# Side-chain changes in a minibinder against a deazaflavin-dependent oxidoreductase

The target is a deazaflavin-dependent oxidoreductase of the nitroreductase family, from Chloroflexota.

Target sequence: MKWIFRQFMRFQIYMYRRSGGKRFGHMRGMPILLLTTTGRKTGKQHVTPVMYFRDGNNYVITASYGGLDKQPSWFLNLRANPQVSIEVDGMTESVTAHQANPEEKKRLWALLVKQAPFFEDYQKKTTRDIPIVILESIDGTSPVS

The starting design is a helical minibinder of 72 residues: QAERIERELKRIKDALEDLFFIFVEEVDQAEDDDNDEDVARARGALIFFLFVYNFVVENVRERLRRLRRRRQ

Predicted complex (target, then binder):
């Protein structure tokens, strides 16, 4: 069942590319990746589509949960097991996740809001300090081509 | 009046895209709870939403394109 759902999500992202941005590869102007985490309670793999942006060689994602007062399960899972994988543009990559420290968050939040101002609205809806997560490549820092 | 229609259509698209992430989070929570019936229900709801979303977005995009041409 998970495999079928993952293929369906891949297909939607692929159609986005072929359509020149008319389909499901961007939401609210942000590109989407598929994040695979290991369930901290179950040991099962969970696949979650998440908005991202690039910061140098890193991918940056946000545990906004639409401004709800609780953390998404994928964030709790990656805190328990930071060795995760992502799929971007049909290509799967192993990454190590860490939560941005306060200085990193200040910089990355400013970059995020500049391109996606609606994240300020999410933060206004909650007293939770919305985490930013940095995804770094494991495979020797993404080969330079 | 055309401007009001454009704003409404964009607002609808933005709202649907926000709603997409709500369905995603329901699947995420159901998987975390490890309840097979809830997982199946949440996945079914997300898949159904995606069919509706794709249909609406294609119609909204075409309507906006037509309205922009008429402004010329």
């Amino acid at each position: 069942m998970k495999w079928i759902f993952r293929q369906f999500m891949r297909f939607q992202i692929y159609m986005y590319r072929r359509s020149g941005g008319k389909r499901f590869g961007h939401m609210r102007g942000m590109p989407i990746l598929l994040l695979t985490t290991t369930g901290r309670k179950t040991g099962k793999q969970h696949v979650t589509p998440v908005m991202y942006f690039r910061d140098g060689n890193n991918y940056v994602i946000t545990a906004s949960y639409g401004g709800l007062d609780k953390q998404p399960s994928w964030f709790l899972n990656l805190r328990a097991n930071p060795q995760v994988s992502i799929e971007v543009d049909g290509m799967t990559e192993s990454v190590t996740a860490h939560q941005a420290n306060p200085e990193e968050k200040k910089r990355l939040w400013a970059l995020l809001v500049k391109q996606a101002p609606f994240f300020e609205d999410y933060q206004k809806k909650t007293t939770r300090d919305i985490p930013i997560v940095i995804l770094e490549s494991i495979d020797g820092t993404s080969p330079v081509s | 009046q055309a401007e009001r229609i454009e704003r409404e259509l964009k607002r609808i698209k933005d709202a649907l895209e926000d709603l997409f992430f709500i369905f995603v989070e329901e699947v995420d929570q159901a998987e975390d709870d490890d309840n097979d019936e809830d997982v199946a229900r949440a996945r079914g709801a997300l898949i159904f939403f995606l069919f509706v979303y794709n249909f609406v977005v294609e119609n909204v995009r075409e309507r906006l394109r037509r309205l922009r041409r008429r402004r010329q």

The site includes the target's N-terminal helix (F5, F8, M9), a loop carrying M27 and R28, and a strand running through H46 to M51. It extends to the R40–T42 loop and the region from Y65 to W74.

All structures and binding effects here are computed and would need experiments to confirm them. Each variant is built on and compared with the reference, the best design so far, which is initially the starting design.

## F21->Q + D28->E

Binder F21 rests against target M27 and M51, while binder D28 hydrogen-bonds to target S73 and the backbone of S73 and W74. With both changed, predicted binding is weaker. Q21 keeps M27 but loses M51, and E28 bonds to target T48 instead. A polar amide probably suits the methionines less well than an aromatic ring, though either change could be responsible.

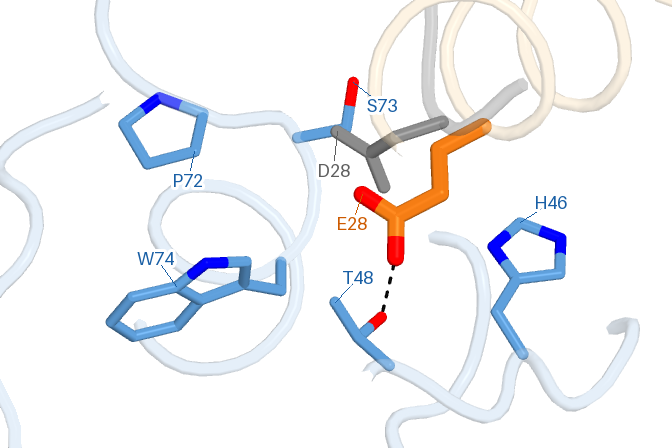
D28->E near target T48, S73 and W74, with the old side chain in gray, the new one in orange and target residues in blue. The close-ups each come from a single predicted structure, whose polar contacts are dashed; the text follows the consensus of the predictions, so the two can differ.

## F21->A

This change reduces the binder ring lying against target M27 and M51 to a methyl group. The variant is much less likely to bind, by the model. No reliable pose emerges, so its contacts cannot be read. Because the change is made alone, it suggests that nonpolar bulk here anchors the interface.

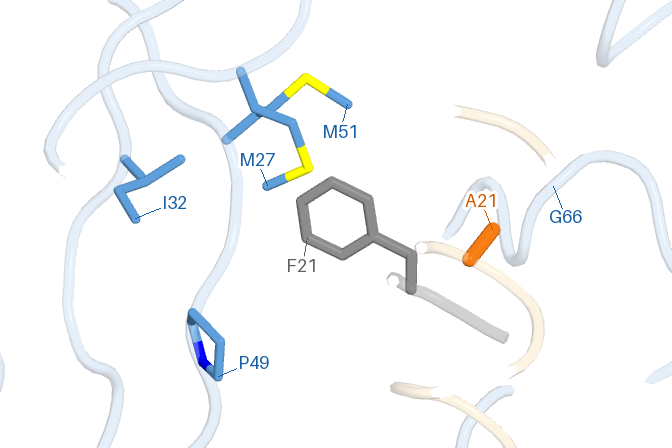
F21->A with target M27, I32, P49 and M51.

## E25->F

Binder E25 lies against target Y65. The calculation disfavors phenylalanine in its place, and the binder's placement is uncertain. An aromatic ring might seem a natural partner for tyrosine, but it may be too bulky here, and it offers no hydrogen-bonding group.

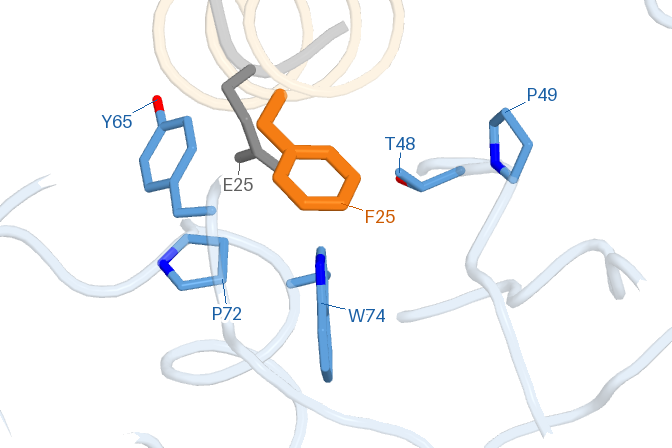
E25->F with target Y65, P72 and W74.

## F20->I + D28->N

Binder F20 touches target M27 and P49, and binder D28 bonds to the target's S73–W74 segment. This variant is predicted to bind more tightly and becomes the reference.

I20 only grazes M27, and binder F21 now reaches P49. N28 lies against target H46 and bonds to T48. Binder D18 and I22 gain contact with target Y122 and Y65, respectively, while binder E25 now bonds to the S73–W74 backbone. The helix appears to seat better, although the gain cannot be assigned to either change.

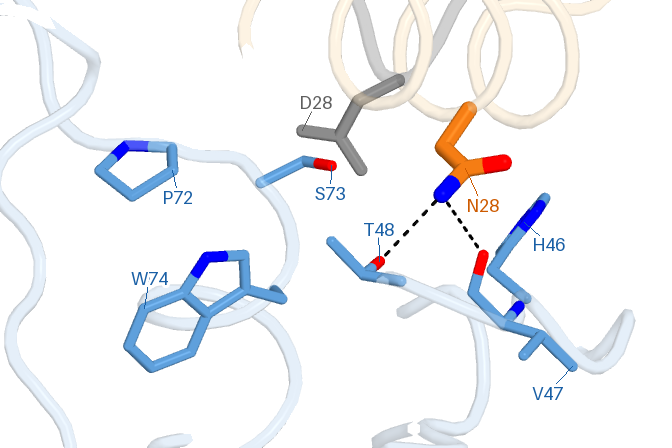
D28->N with target H46, V47, T48, S73 and W74.

## E25->D

In the new reference, binder E25 touches target Y65, P72 and S73, bonding to S73 and the backbone of S73 and W74. Shortening it by one methylene strengthens the modelled interaction. The reference now carries F20->I + E25->D + D28->N.

D25 preserves those contacts and adds a hydrogen bond to Y65. Backbone NH groups at the beginning of a helix, as at target S73 and W74, are good partners for a carboxylate. Aspartate probably reaches them with less flexibility to lose.

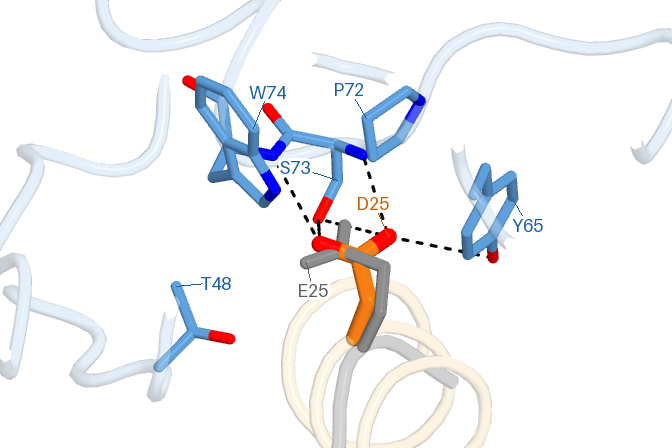
E25->D with target Y65, P72, S73 and W74.

## D32->T + E58->D

Binder D32 bonds to the backbone of target R40, K41 and T42, and to the side chains of T42 and H46. Binder E58 forms a salt bridge with target R23. Predicted binding is far weaker with the pair changed.

T32 retains only a contact with K41, and D58 has no lasting partner. Threonine likely cannot reproduce the carboxylate's bonds to the loop, and aspartate may fall short of R23. Their shares of the loss are unresolved.

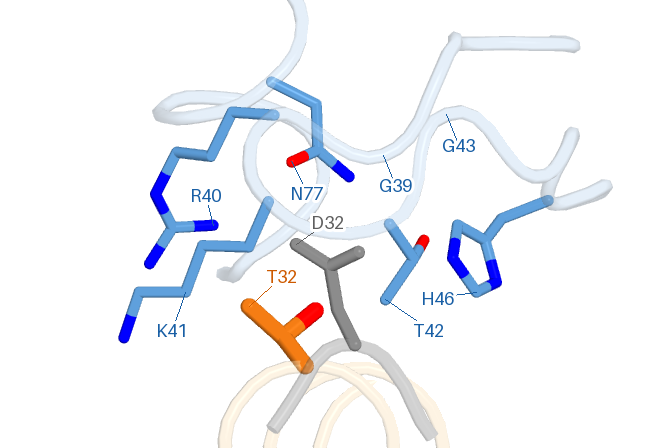
D32->T with target G39, R40, K41, T42 and H46.

## E31->K

Binder E31 only brushes target T42 and H46. Reversing its charge leaves predicted binding about the same, and the reference stands. K31 is equally peripheral, which probably explains the tolerance.

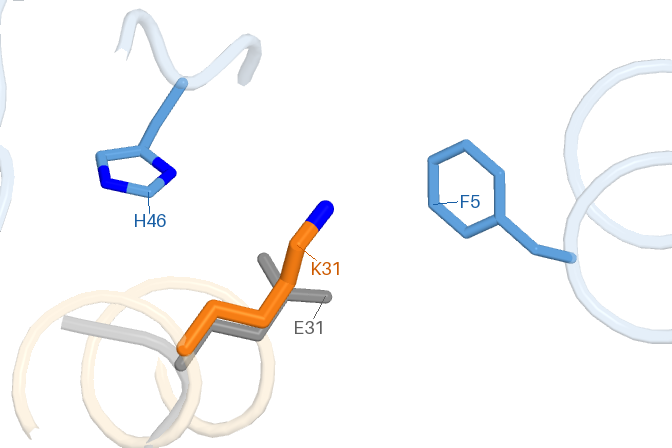
E31->K with target F5 and H46.

## Q29->E

Binder Q29 sits against target S73. The calculation has no clear preference between it and glutamate, so Q29 stays. E29 keeps that contact and adds salt bridges to target R40 and K41. Such pairs may return little more than the cost of displacing water from the charges.

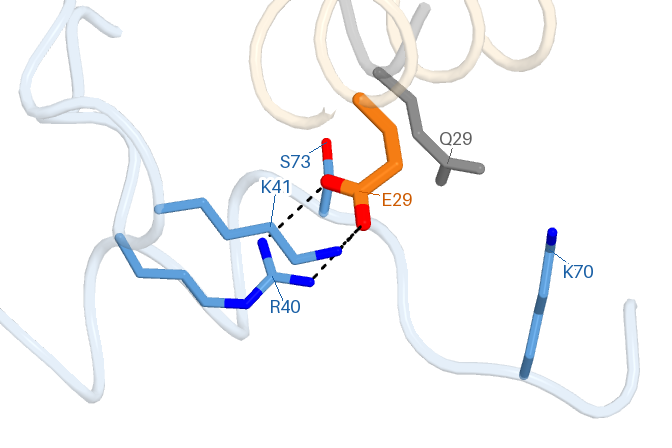
Q29->E with target R40, K41, K70 and S73.

## R61->Q

Binder R61 lies close to another positive residue, target R23. Neutralizing it has no appreciable effect on the modelled interaction, and the change is not kept. Q61 makes no persistent target contact, and the repulsion it removes is probably small.

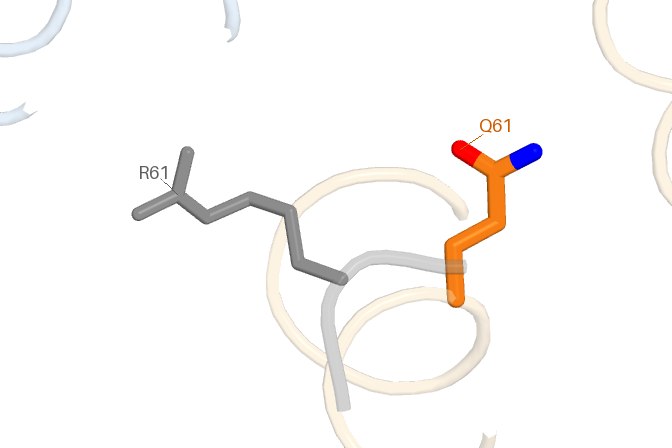
R61->Q, with the old binder overlaid on the new pose and no target residue near enough to draw.

## I22->Y + N28->V

Binder I22 nestles against target Y65 and L68. Binder N28 touches target H46 and bonds to the backbone of V47. The calculation strongly disfavors this pair of changes.

The binder moves on the target: Y22 meets Y65 and G66, and V28 ends up at target R6. Binder E17 loses its hold on target M27 and R28, and binder F21 leaves M51. Added bulk at 22, the loss of the amide at 28, or both may displace the helix.

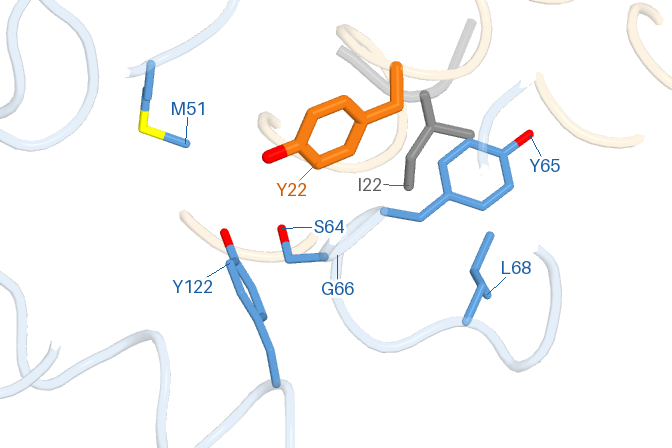
I22->Y with target Y65, G66 and L68.

## R61->D

Here binder R61, the neighbor of target R23, takes the opposite charge. Predicted binding is essentially unchanged, so the reference remains. D61 forms no stable salt bridge, suggesting that a complementary charge achieves little at this distance.

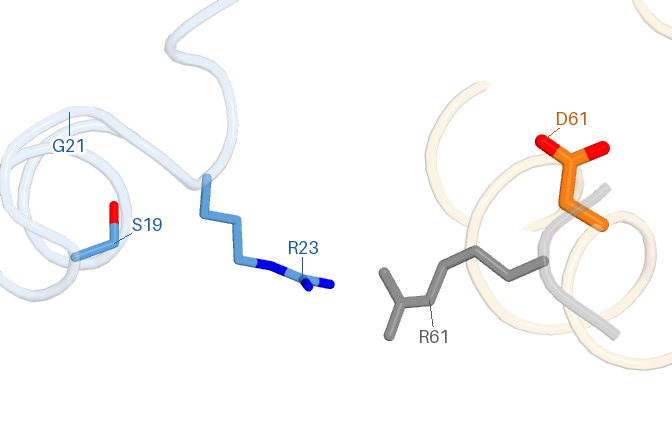
R61->D with target S19, G21 and R23.

## D25->E + L46->K

Binder D25 bonds to target Y65 and the S73–W74 segment, while binder L46 lies against target F5 and M9. The variant is predicted to bind much more weakly.

E25 loses the bonds to Y65 and the W74 backbone, though it gains one to target T48. K46 hardly reaches M9, and binder L50 comes away from target F8. Glutamate at 25 is already known to be less favored than aspartate, and a charge against the nonpolar target helix probably adds to the penalty.

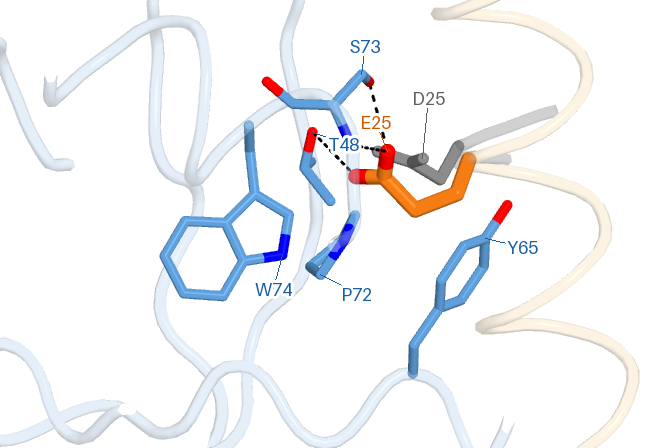
D25->E with target T48, Y65, P72, S73 and W74.

## D25->V + V57->W

Binder D25 is hydrogen-bonded around target Y65, S73 and W74, whereas binder V57 has no regular target partner. With both replaced, the modelled interaction gets weaker. V25 still touches Y65 and P72 but cannot make side-chain hydrogen bonds, and W57 finds no contact. The lost bonds are the likelier cause, although the changes are not separated.

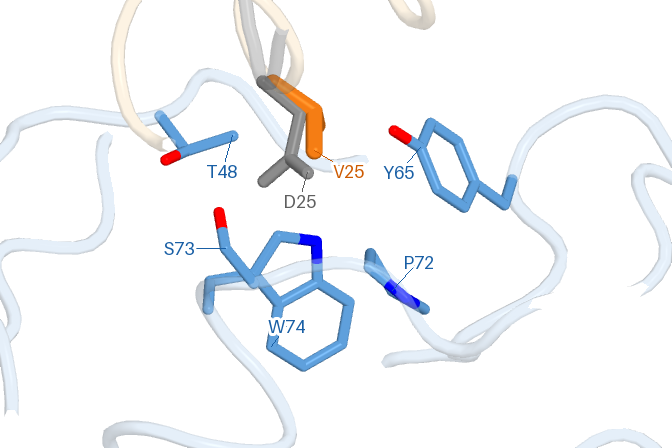
D25->V with target Y65, P72, S73 and W74.

## V24->G

Binder V24 sits against target T48 and P49. Glycine here makes the design less likely to bind, by the model. G24 loses these contacts, and binder L46 and Y53 part from target F5 and F24, respectively. Removing the side chain probably leaves a gap, and glycine may also loosen the helix.

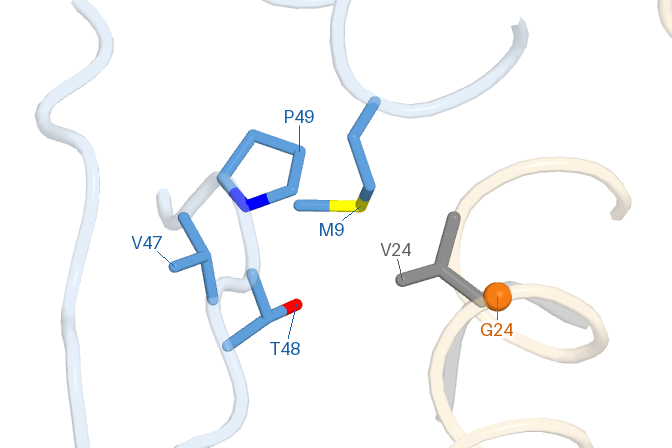
V24->G with target V47, T48 and P49.

## N28->Q + D32->E

Binder N28 bonds to the target V47 backbone and binder D32 to the target R40–T42 loop. Lengthening each by a methylene leaves the design about as likely to bind, by the model, and the reference is retained.

Q28 keeps the V47 bond and adds one to target T48, while E32 preserves the loop bonds. Binder D25 loses its bond to the target S73 side chain. Extra length seems tolerable in this pair, probably because both functional groups survive.

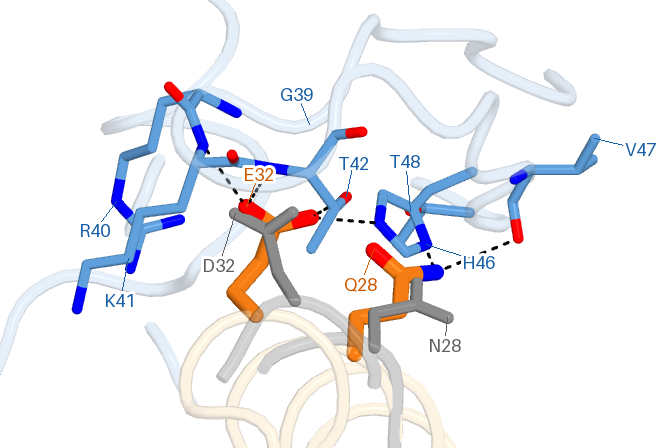
N28->Q + D32->E with target R40, K41, T42, H46, V47 and T48.

## D25->E + L50->A

Binder D25 engages target Y65, S73 and W74, and binder L50 leans on target F8. The modelled interaction becomes far weaker with these changes.

E25 keeps its bonds to S73 and W74 but not to Y65. A50 still touches F8, with less surface, and binder V24 and Y53 lose target P49 and F24, respectively. Thinner nonpolar packing plausibly compounds the cost of glutamate at 25.

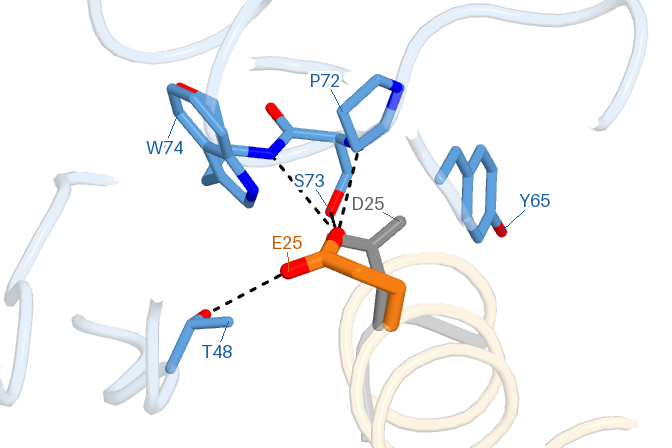
D25->E with target Y65, P72, S73 and W74.

## D32->Q

Binder D32 holds the target R40–T42 loop and H46 through its carboxylate. With a neutral amide there, predicted binding is weaker.

Q32 keeps many of the bonds but loses the T42 backbone. Binder D25 also loses its bonds to the side chains of target Y65 and S73, and binder N28 its bond to target V47. Since the similarly sized glutamate is tolerated alongside N28->Q, charge probably matters more than length beside this basic loop.

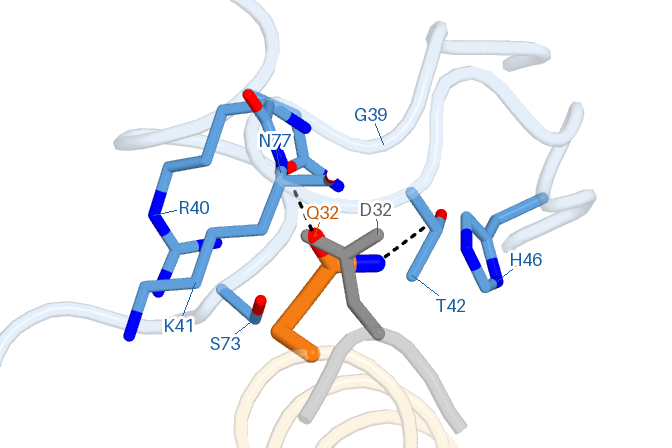
D32->Q with target R40, K41, T42 and H46.

## R61->Y

Binder R61, near target R23, is replaced by an aromatic residue. The calculation neither favors nor disfavors the change, which is not adopted. Like glutamine and aspartate, Y61 finds no consistent partner, so this position appears to lie outside the working interface.

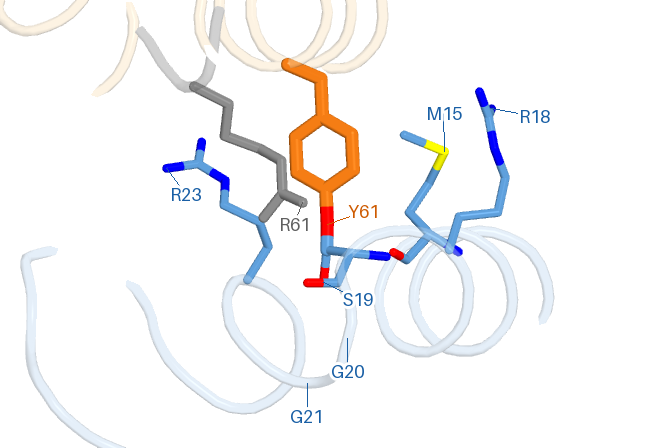
R61->Y with target M15, R18, S19 and R23.

## The final design

The best design carries F20->I + E25->D + D28->N. It is predicted to bind much more tightly than the starting design, and its interface is modelled with confidence.

Final sequence: QAERIERELKRIKDALEDLIFIFVDEVNQAEDDDNDEDVARARGALIFFLFVYNFVVENVRERLRRLRRRRQ

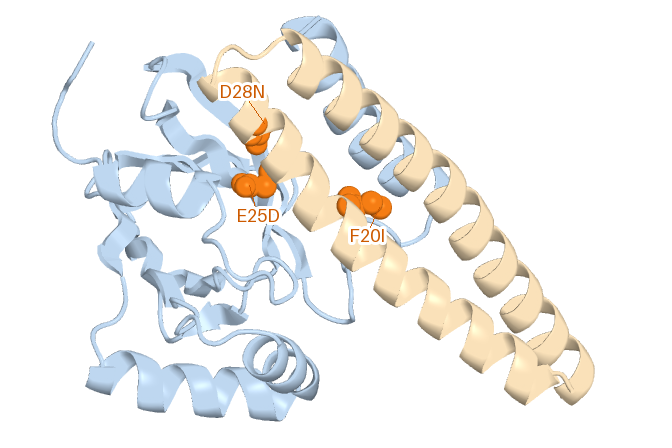
The whole final complex, with the target in pale blue, the binder in pale orange and side chains that differ from the start as orange spheres.

## What this target wants from a binder

The predictions favor a nonpolar center with acidic anchors beside it. Binder F21 supplies a large hydrophobic group against target M27, I32, P49 and M51, and binder V24 covers target T48 and P49. Shrinking either is disfavored. Binder I22, L46 and L50 also appear best kept aliphatic and of similar size, though they are changed only in pairs.

At binder position 25, the calculation prefers a short carboxylate that bonds to target Y65 and the S73–W74 backbone, over glutamate or a nonpolar residue. At binder position 32 it favors an acid facing the target R40–T42 loop, with glutamate tolerated alongside Q28. An amide at binder position 28 suits the target's H46–T48 strand, and isoleucine at 20 accompanies it in the best design.

Gains are not predicted from the tested changes at binder positions 29, 31 and 61, even where salt bridges form. The changes to avoid, by the model, are those that hollow out the nonpolar contacts, put polar groups into them, or remove the carboxylates that meet the target's backbone.